The target is a CBS domain protein from Geodermatophilaceae: MADKHILASAVQTVAQLMRPPTATIEPAAHLAAAAYLIKHRHASVLVVTTDDHDPVAMISDEDVAHAVADGRDPERTRVRQVARQRPVTVDSHAAAADAARLMLAQGVQHLLVEEGERLVGIVDLNEVCQAAPDTCGCREAAPNSSRSS

The starting design is an 89-residue minibinder: NEEEEERRRRRRIMRRGRKHFDKKFDKLLGGGDKDLRDWFRRMFERNLRHLMRVANRNGLTRKQFKRIVKRMIRRFLKLIKYYIRYDRQ

Structure prediction before any mutation:
Amino acid sequence: MADKHILASAVQTVAQLMRPPTATIEPAAHLAAAAYLIKHRHASVLVVTTDDHDPVAMISDEDVAHAVADGRDPERTRVRQVARQRPVTVDSHAAAADAARLMLAQGVQHLLVEEGERLVGIVDLNEVCQAAPDTCGCREAAPNSSRSS
Amino acid sequence: NEEEEERRRRRRIMRRGRKHFDKKFDKLLGGGDKDLRDWFRRMFERNLRHLMRVANRNGLTRKQFKRIVKRMIRRFLKLIKYYIRYDRQ
Repeated sequence: MADKHILASAVQTVAQLMRPPTATIEPAAHLAAAAYLIKHRHASVLVVTTDDHDPVAMISDEDVAHAVADGRDPERTRVRQVARQRPVTVDSHAAAADAARLMLAQGVQHLLVEEGERLVGIVDLNEVCQAAPDTCGCREAAPNSSRSS
Repeated sequence: NEEEEERRRRRRIMRRGRKHFDKKFDKLLGGGDKDLRDWFRRMFERNLRHLMRVANRNGLTRKQFKRIVKRMIRRFLKLIKYYIRYDRQ
């Protein structure tokens, strides 16, 4: 009984931390629609998908903010013009520590989670670092330390 | 020194811009959801910090900095107005 509890805590995988990839937006959508969905879905990021449900990019509230700061018109700017292409991915069976290392090495705040070639989830650096605090040194880290430059 | 004086000038421009923004922001969202107001406020402040970094890195003149702050405020208010339109249906 007690040994199962220890073993469960030792197997922290991305699958246990991920959330469903339900916050999506099309590439042709206006930038302001992204802001709306991020806020109303309580999301930190949207997955940009084509009609074929292929994840082609990600867009966060930081990306929206940065685009506006750079002078883009939110009524004329499309998600595909701002979104981060070629999102970084990880397998759902990966250890939380390995996902954390990948995110820090790539400088990203979000990973797409895949099983084979299927998108199955999203993870945030915050959640991964809480599961692997030694990897991140995240005991005191702020959740909003992402960079947009 | 010259860097400190220029930084002081940029902070004054930011304060004036923030004051201008606050007036219009309060008209748009002043009676609304506090969580929404805080969310947009954080985003706006992030934009100001970004513009200050751009100005410092590129040695922008007072005139150039004022111009990009004004443009950012105009675009940011458009974002809020468009957001409100979506919220109303």

The target site is mostly helical. One stretch runs from A32 to H40 and includes Y36 and K39. Another runs from the acidic D61 and E62, through the nonpolar V64, A65, V68 and A69, to D70, followed by a loop from G71 to E75. The binder faces this surface with its second and third helices.

All structures and binding effects here are computed predictions; none is measured. Each design is compared with its parent, the best design up to that point.

## Design 1: L36Q and D87Y

The binder is modified through L36Q and D87Y, and its predicted affinity falls sharply. In the parent, L36 rests against target K39, while D87, just past helix 3, touches target Y36 and hydrogen-bonds to H40. The variant cannot be placed reliably, so neither substitution can be singled out.

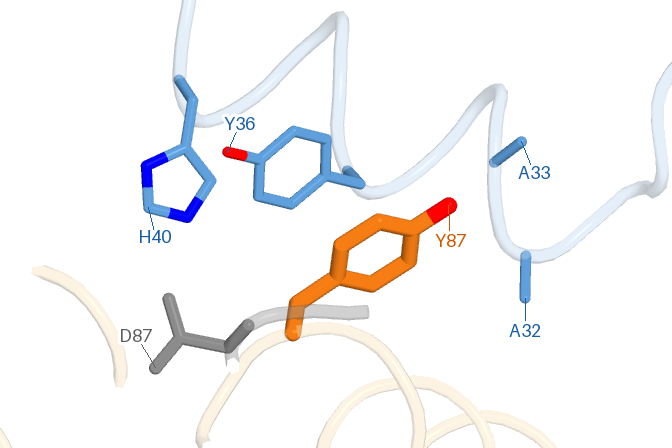
D87Y near target A32, A33, Y36 and H40, with the old side chain gray, the new one orange and target residues blue. Here and below, any dashes link polar atoms that lie close in one sampled model; the text counts only contacts that most of the models share.

## Design 2: R46T and D87L

The binding prediction for R46T with D87L is a large loss. R46 only grazes target D61, E62 and A65, and leucine cannot reproduce the hydrogen bond from D87 to target H40. No dependable complex emerges. Both losing designs so far replace D87, which implicates it without isolating it.

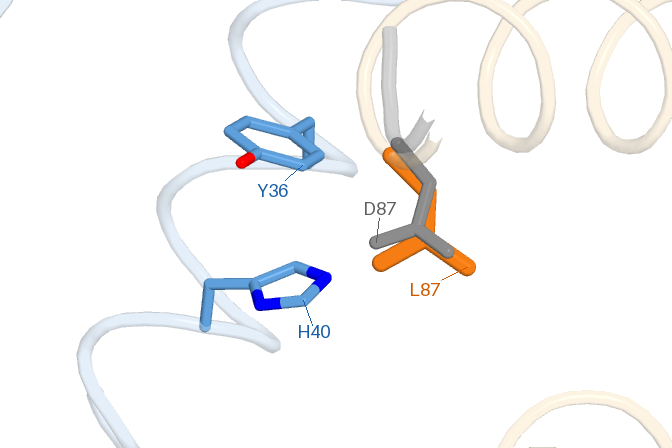
D87L beside target Y36 and H40.

## Design 3: R46E and L79F

For the R46E and L79F variant, modelled binding deteriorates. E46 hydrogen-bonds to target H66 but brings a negative charge close to E62. F79 keeps the leucine's contacts with target A32, V64 and P74 and adds A35 and V68, while binder R75 loses its salt bridge to target D73. Repulsion, extra bulk or both could be responsible.

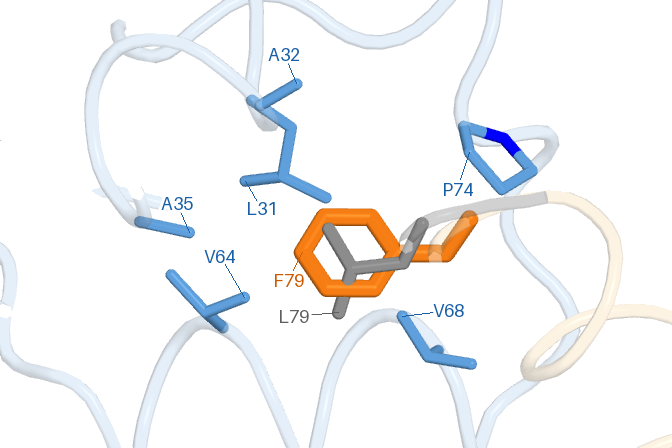
L79F among target L31, A32, A35, V64, V68 and P74.

## Design 4: R46N and L79W

With R46N and L79W, predicted affinity drops steeply. The binding mode becomes uncertain. Tryptophan may be too large for the leucine's place between target A32, V64 and P74, though the simultaneous loss of R46 clouds that inference.

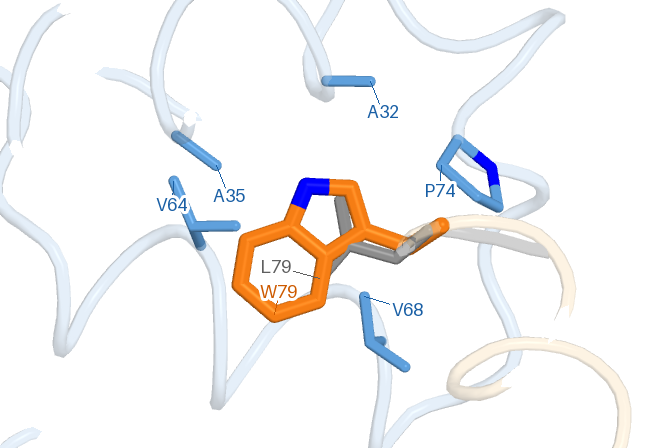
L79W laid onto the parent's pose, with target A32, A35, V64, V68 and P74.

## Design 5: M43L

The computed result for M43L is a loss of binding. Methionine lies against target A65, whereas leucine touches D61 instead, and a new salt bridge from binder R46 to D61 does not compensate. A flexible, unbranched side chain probably reaches the alanine more easily.

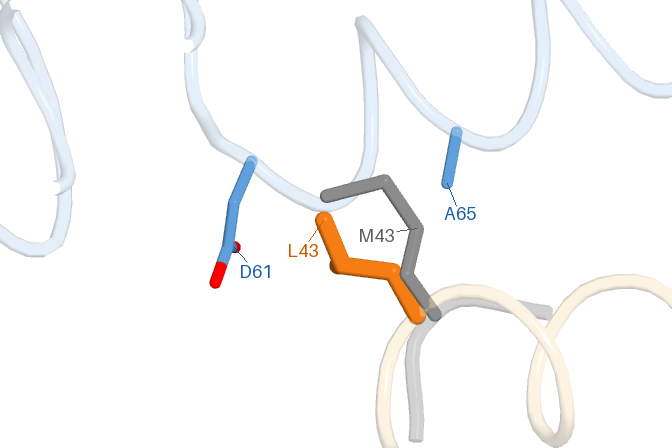
M43L beside target D61 and A65.

## Design 6: W39F

For the W39F variant, predicted binding deteriorates greatly. The parent's tryptophan spans target A35, K39 and D61. Phenylalanine is still aromatic, but smaller and without the indole NH. The variant has no trustworthy placement to show which difference matters.

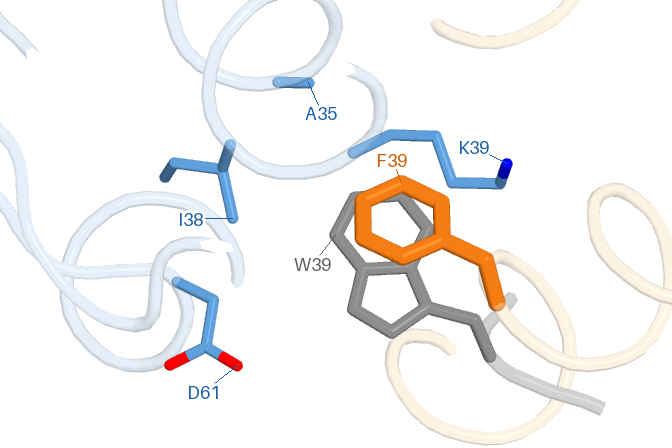
W39F with target A35, I38, K39 and D61.

## Design 7: L51N

L51N modifies helix 2, and predicted affinity falls a long way. Leucine covers target A69, while asparagine makes no consistent contact. Binder N47 and M72 also lose touch with A69, suggesting that L51 holds together a nonpolar cluster around that methyl group.

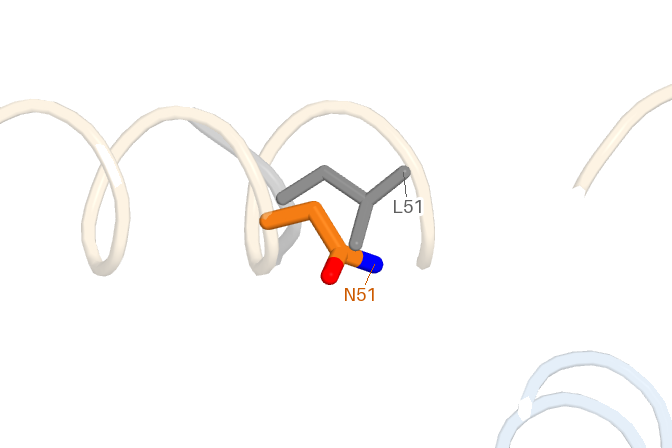
L51N, with the parent laid onto the new pose and no target residue close enough to draw.

## Design 8: M43N and Y83R

The prediction for M43N with Y83R is a heavy loss of binding. Asparagine replaces the nonpolar contact with target A65. Arginine replaces a ring that lies across target A35, Y36, K39 and H40, potentially putting a positive charge beside the lysine. Either could hurt, and no reliable complex is available to distinguish them.

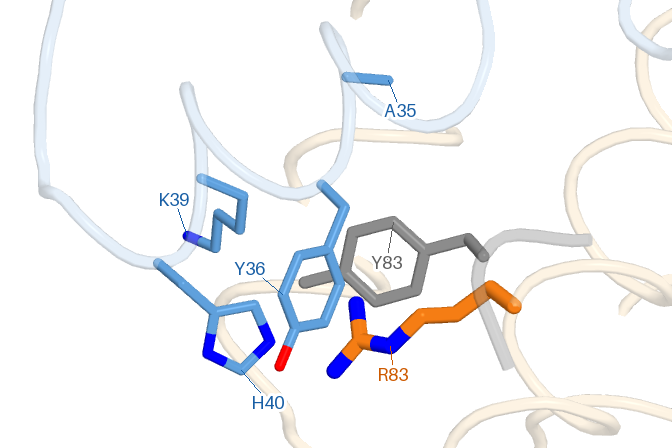
Y83R laid onto the parent's pose, with target A35, Y36, K39 and H40.

## Design 9: Y82P

For Y82P, modelled binding worsens severely. The tyrosine contacts target H30, A32 and E75, and the variant finds no convincing position. Proline lacks a backbone NH and probably distorts helix 3, so this says little about the need for a ring.

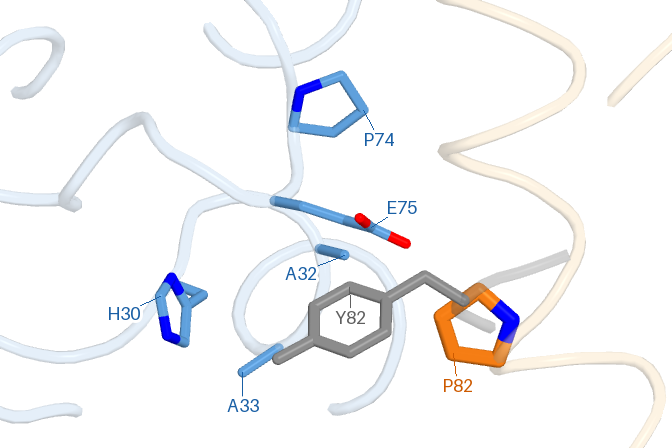
Y82P laid onto the parent's pose, with target H30, A32, A33, P74 and E75.

## Design 10: M43R

With M43R, predicted affinity plunges. The complex is again poorly defined. Arginine is long and flexible like methionine, but its charged tip is probably ill suited to the nonpolar surface at target A65, even with D61 nearby.

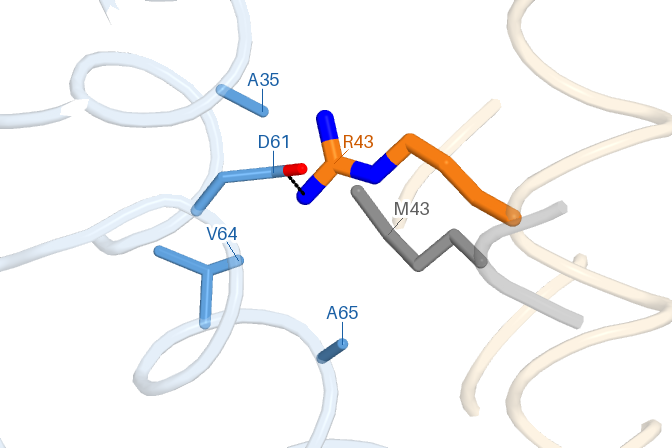
M43R near target A35, D61, V64 and A65.

## Design 11: N47T and K81R

The binding prediction for N47T with K81R is a gain. Threonine gives up the asparagine's hydrogen bond to the backbone of target A65, but keeps contact with A65 and A69 and adds V68, a patch that suits its methyl group. Binder R46 also forms a salt bridge with target D61. Position 81 makes no lasting contact before or after, so T47 is the likelier cause, though it is not isolated. Both substitutions carry forward in the new parent.

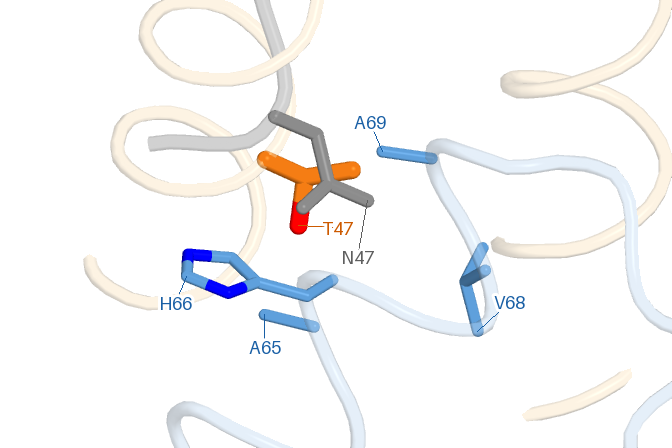
N47T against target A65, H66, V68 and A69.

## Design 12: W39D and Y82L

For the W39D and Y82L variant, predicted binding stays about the same. Aspartate trades the tryptophan's packing for a salt bridge with target K39, despite lying near the like-charged D61. L82 keeps target A32 and E75 and exchanges A33 for P74. Charge pairing may stand in for the indole, or the two substitutions may offset each other. Neither is kept.

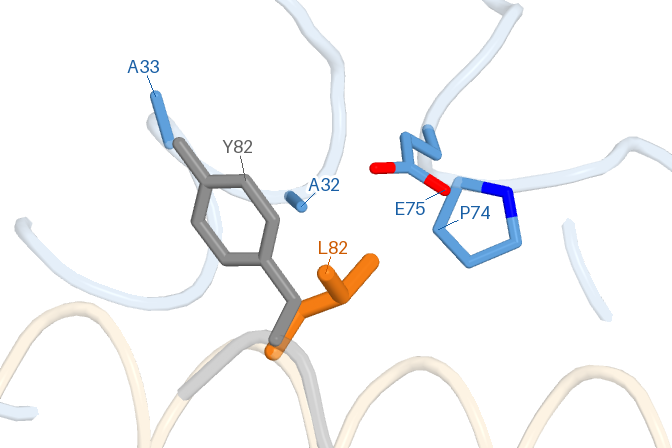
Y82L with target A32, A33, P74 and E75.

## Design 13: M52Q

M52Q is introduced, and predicted affinity falls. Neither side chain holds a contact with the target, and the small shifts elsewhere do not explain the result. Methionine may help support the binder's own fold.

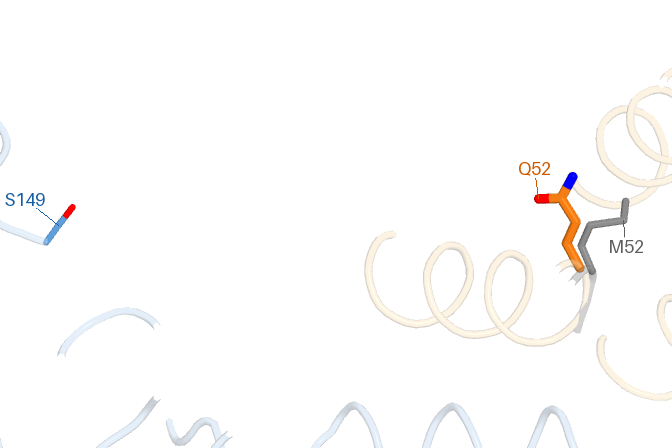
M52Q with target S149.

## Design 14: L79I

The computed result for L79I is a gain in binding. Leucine touches target A32, A35 and P74 in the parent; isoleucine retains only P74, while binder Y82 moves from target E75 to Y36. The contacts alone do not explain the gain, but a compact side chain may let helix 3 seat better, consistent with the losses in the aromatic variants. This design becomes the parent.

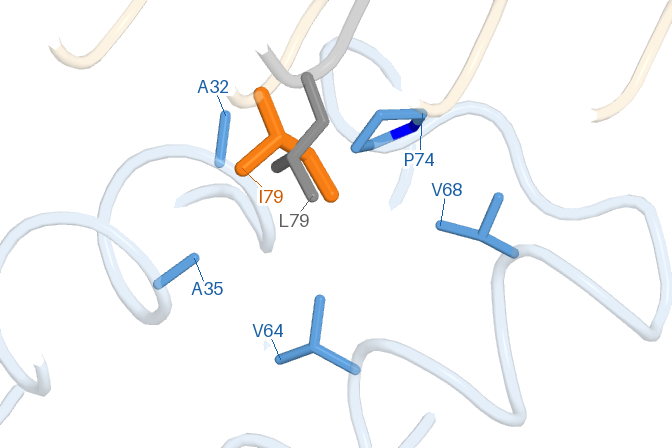
L79I among target A32, A35, V64, V68 and P74.

## Design 15: Y83F

For Y83F, modelled binding is essentially unchanged. Phenylalanine keeps the tyrosine's contacts with target Y36 and K39 and adds A35 and H40. The ring appears to do the work, with the hydroxyl dispensable. The parent stays.

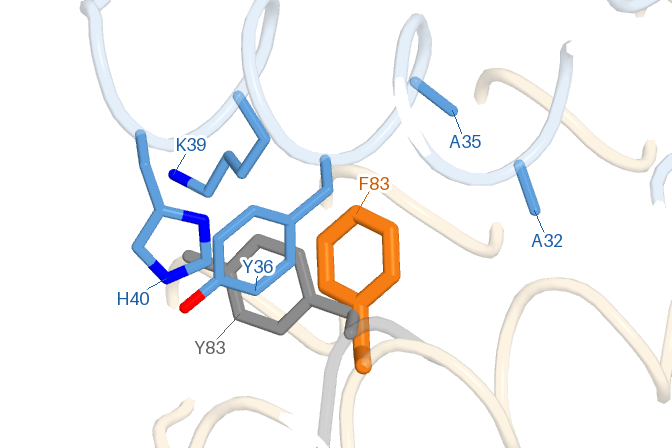
Y83F with target A32, A35, Y36, K39 and H40.

## Design 16: R49H and R85F

With R49H and R85F, predicted affinity holds steady. Position 49 has no stable target contact in either form. F85 gives up the arginine's salt bridge to target E75 and gains nothing, suggesting that this peripheral pair contributes little. Neither substitution is retained.

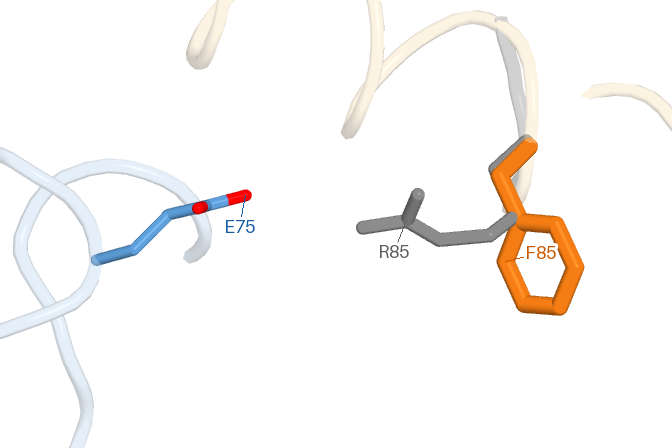
R85F beside target E75.

## Design 17: W39K

The binding prediction for W39K is a large loss. The new lysine still touches target K39 but loses A35 and D61, and the salt bridge from binder D35 to target K39 disappears. Since aspartate was tolerated here alongside Y82L, a positive charge facing the target's lysine is a plausible culprit.

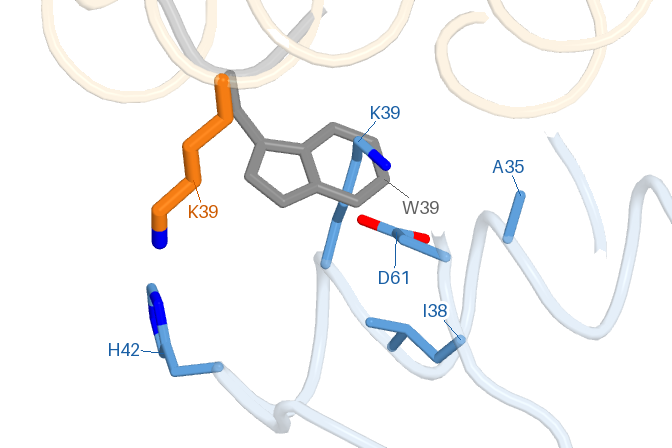
W39K with target A35, I38, K39, H42 and D61.

## Design 18: R46K and T47A

For the R46K and T47A variant, predicted binding barely changes. Lysine preserves the salt bridge to target D61 and the contact with E62. Alanine touches only target A65, but binder F76 and M72 pick up V68 and A69, perhaps compensating for the missing threonine. The parent is unchanged.

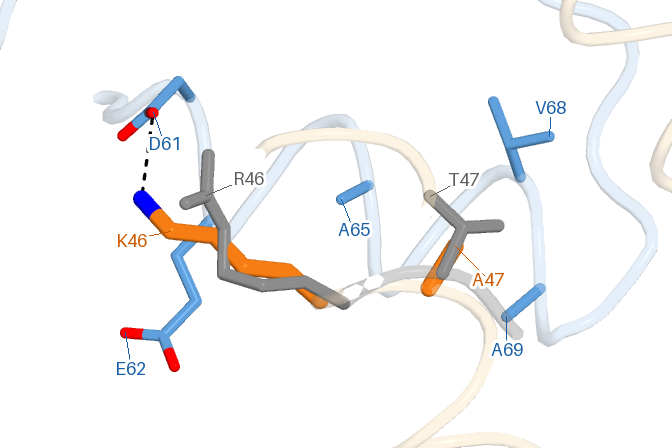
R46K and T47A with target D61, E62, A65, V68 and A69.

## Design 19: T47A and Y86E

The binder is modified through T47A and Y86E, and its predicted affinity stays level. Alanine again keeps only target A65, with binder M72 reaching A69. Glutamate lies against target Y36 as the tyrosine did, so position 86 seems not to require a ring. Neither substitution is kept.

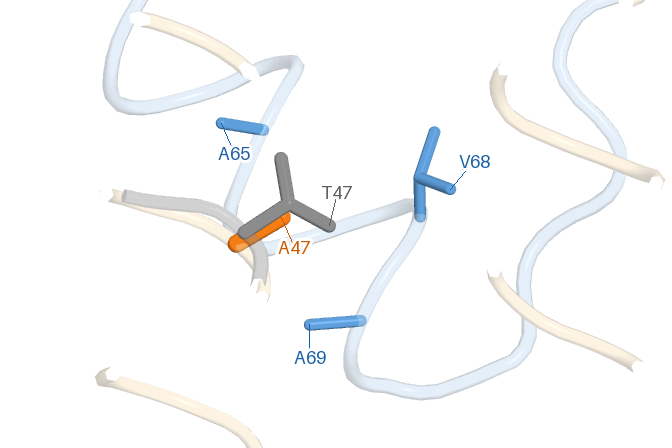
T47A against target A65, V68 and A69.

## The final design

The best design is design 14, carrying N47T, K81R and L79I. It is predicted to bind far better than the start, with a confidently modelled interface.

Its sequence is: NEEEEERRRRRRIMRRGRKHFDKKFDKLLGGGDKDLRDWFRRMFERTLRHLMRVANRNGLTRKQFKRIVKRMIRRFLKIIRYYIRYDRQ

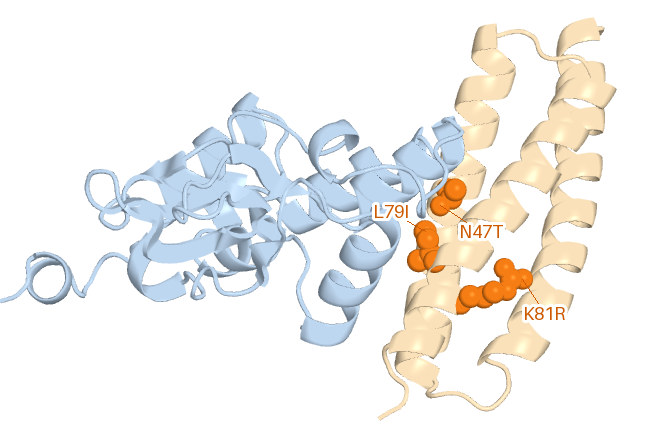
The final complex, with the target pale blue, the binder pale orange and the side chains that differ from the start as orange spheres.

## What the target wants

The predictions favor nonpolar cover for target V64, A65, V68 and A69, supplied by methionine at binder position 43, a small threonine or alanine at 47, and leucine at 51. On helix 3 they favor isoleucine at 79 against target P74, and tyrosine or phenylalanine at 83 against target Y36 and K39.

Beside target K39, they favor tryptophan at binder position 39, with aspartate tolerated in combination with Y82L. Arginine or lysine at 46 suits target D61 and E62. Binder M52 is worth keeping, and so perhaps is D87, while positions 49, 85 and 86 look permissive.

The predictions disfavor phenylalanine or lysine at binder position 39, leucine or arginine at 43, asparagine at 51 and proline at 82. Aromatic bulk at 79 and an acid at 46 also look unfavorable, though both appear only in paired substitutions.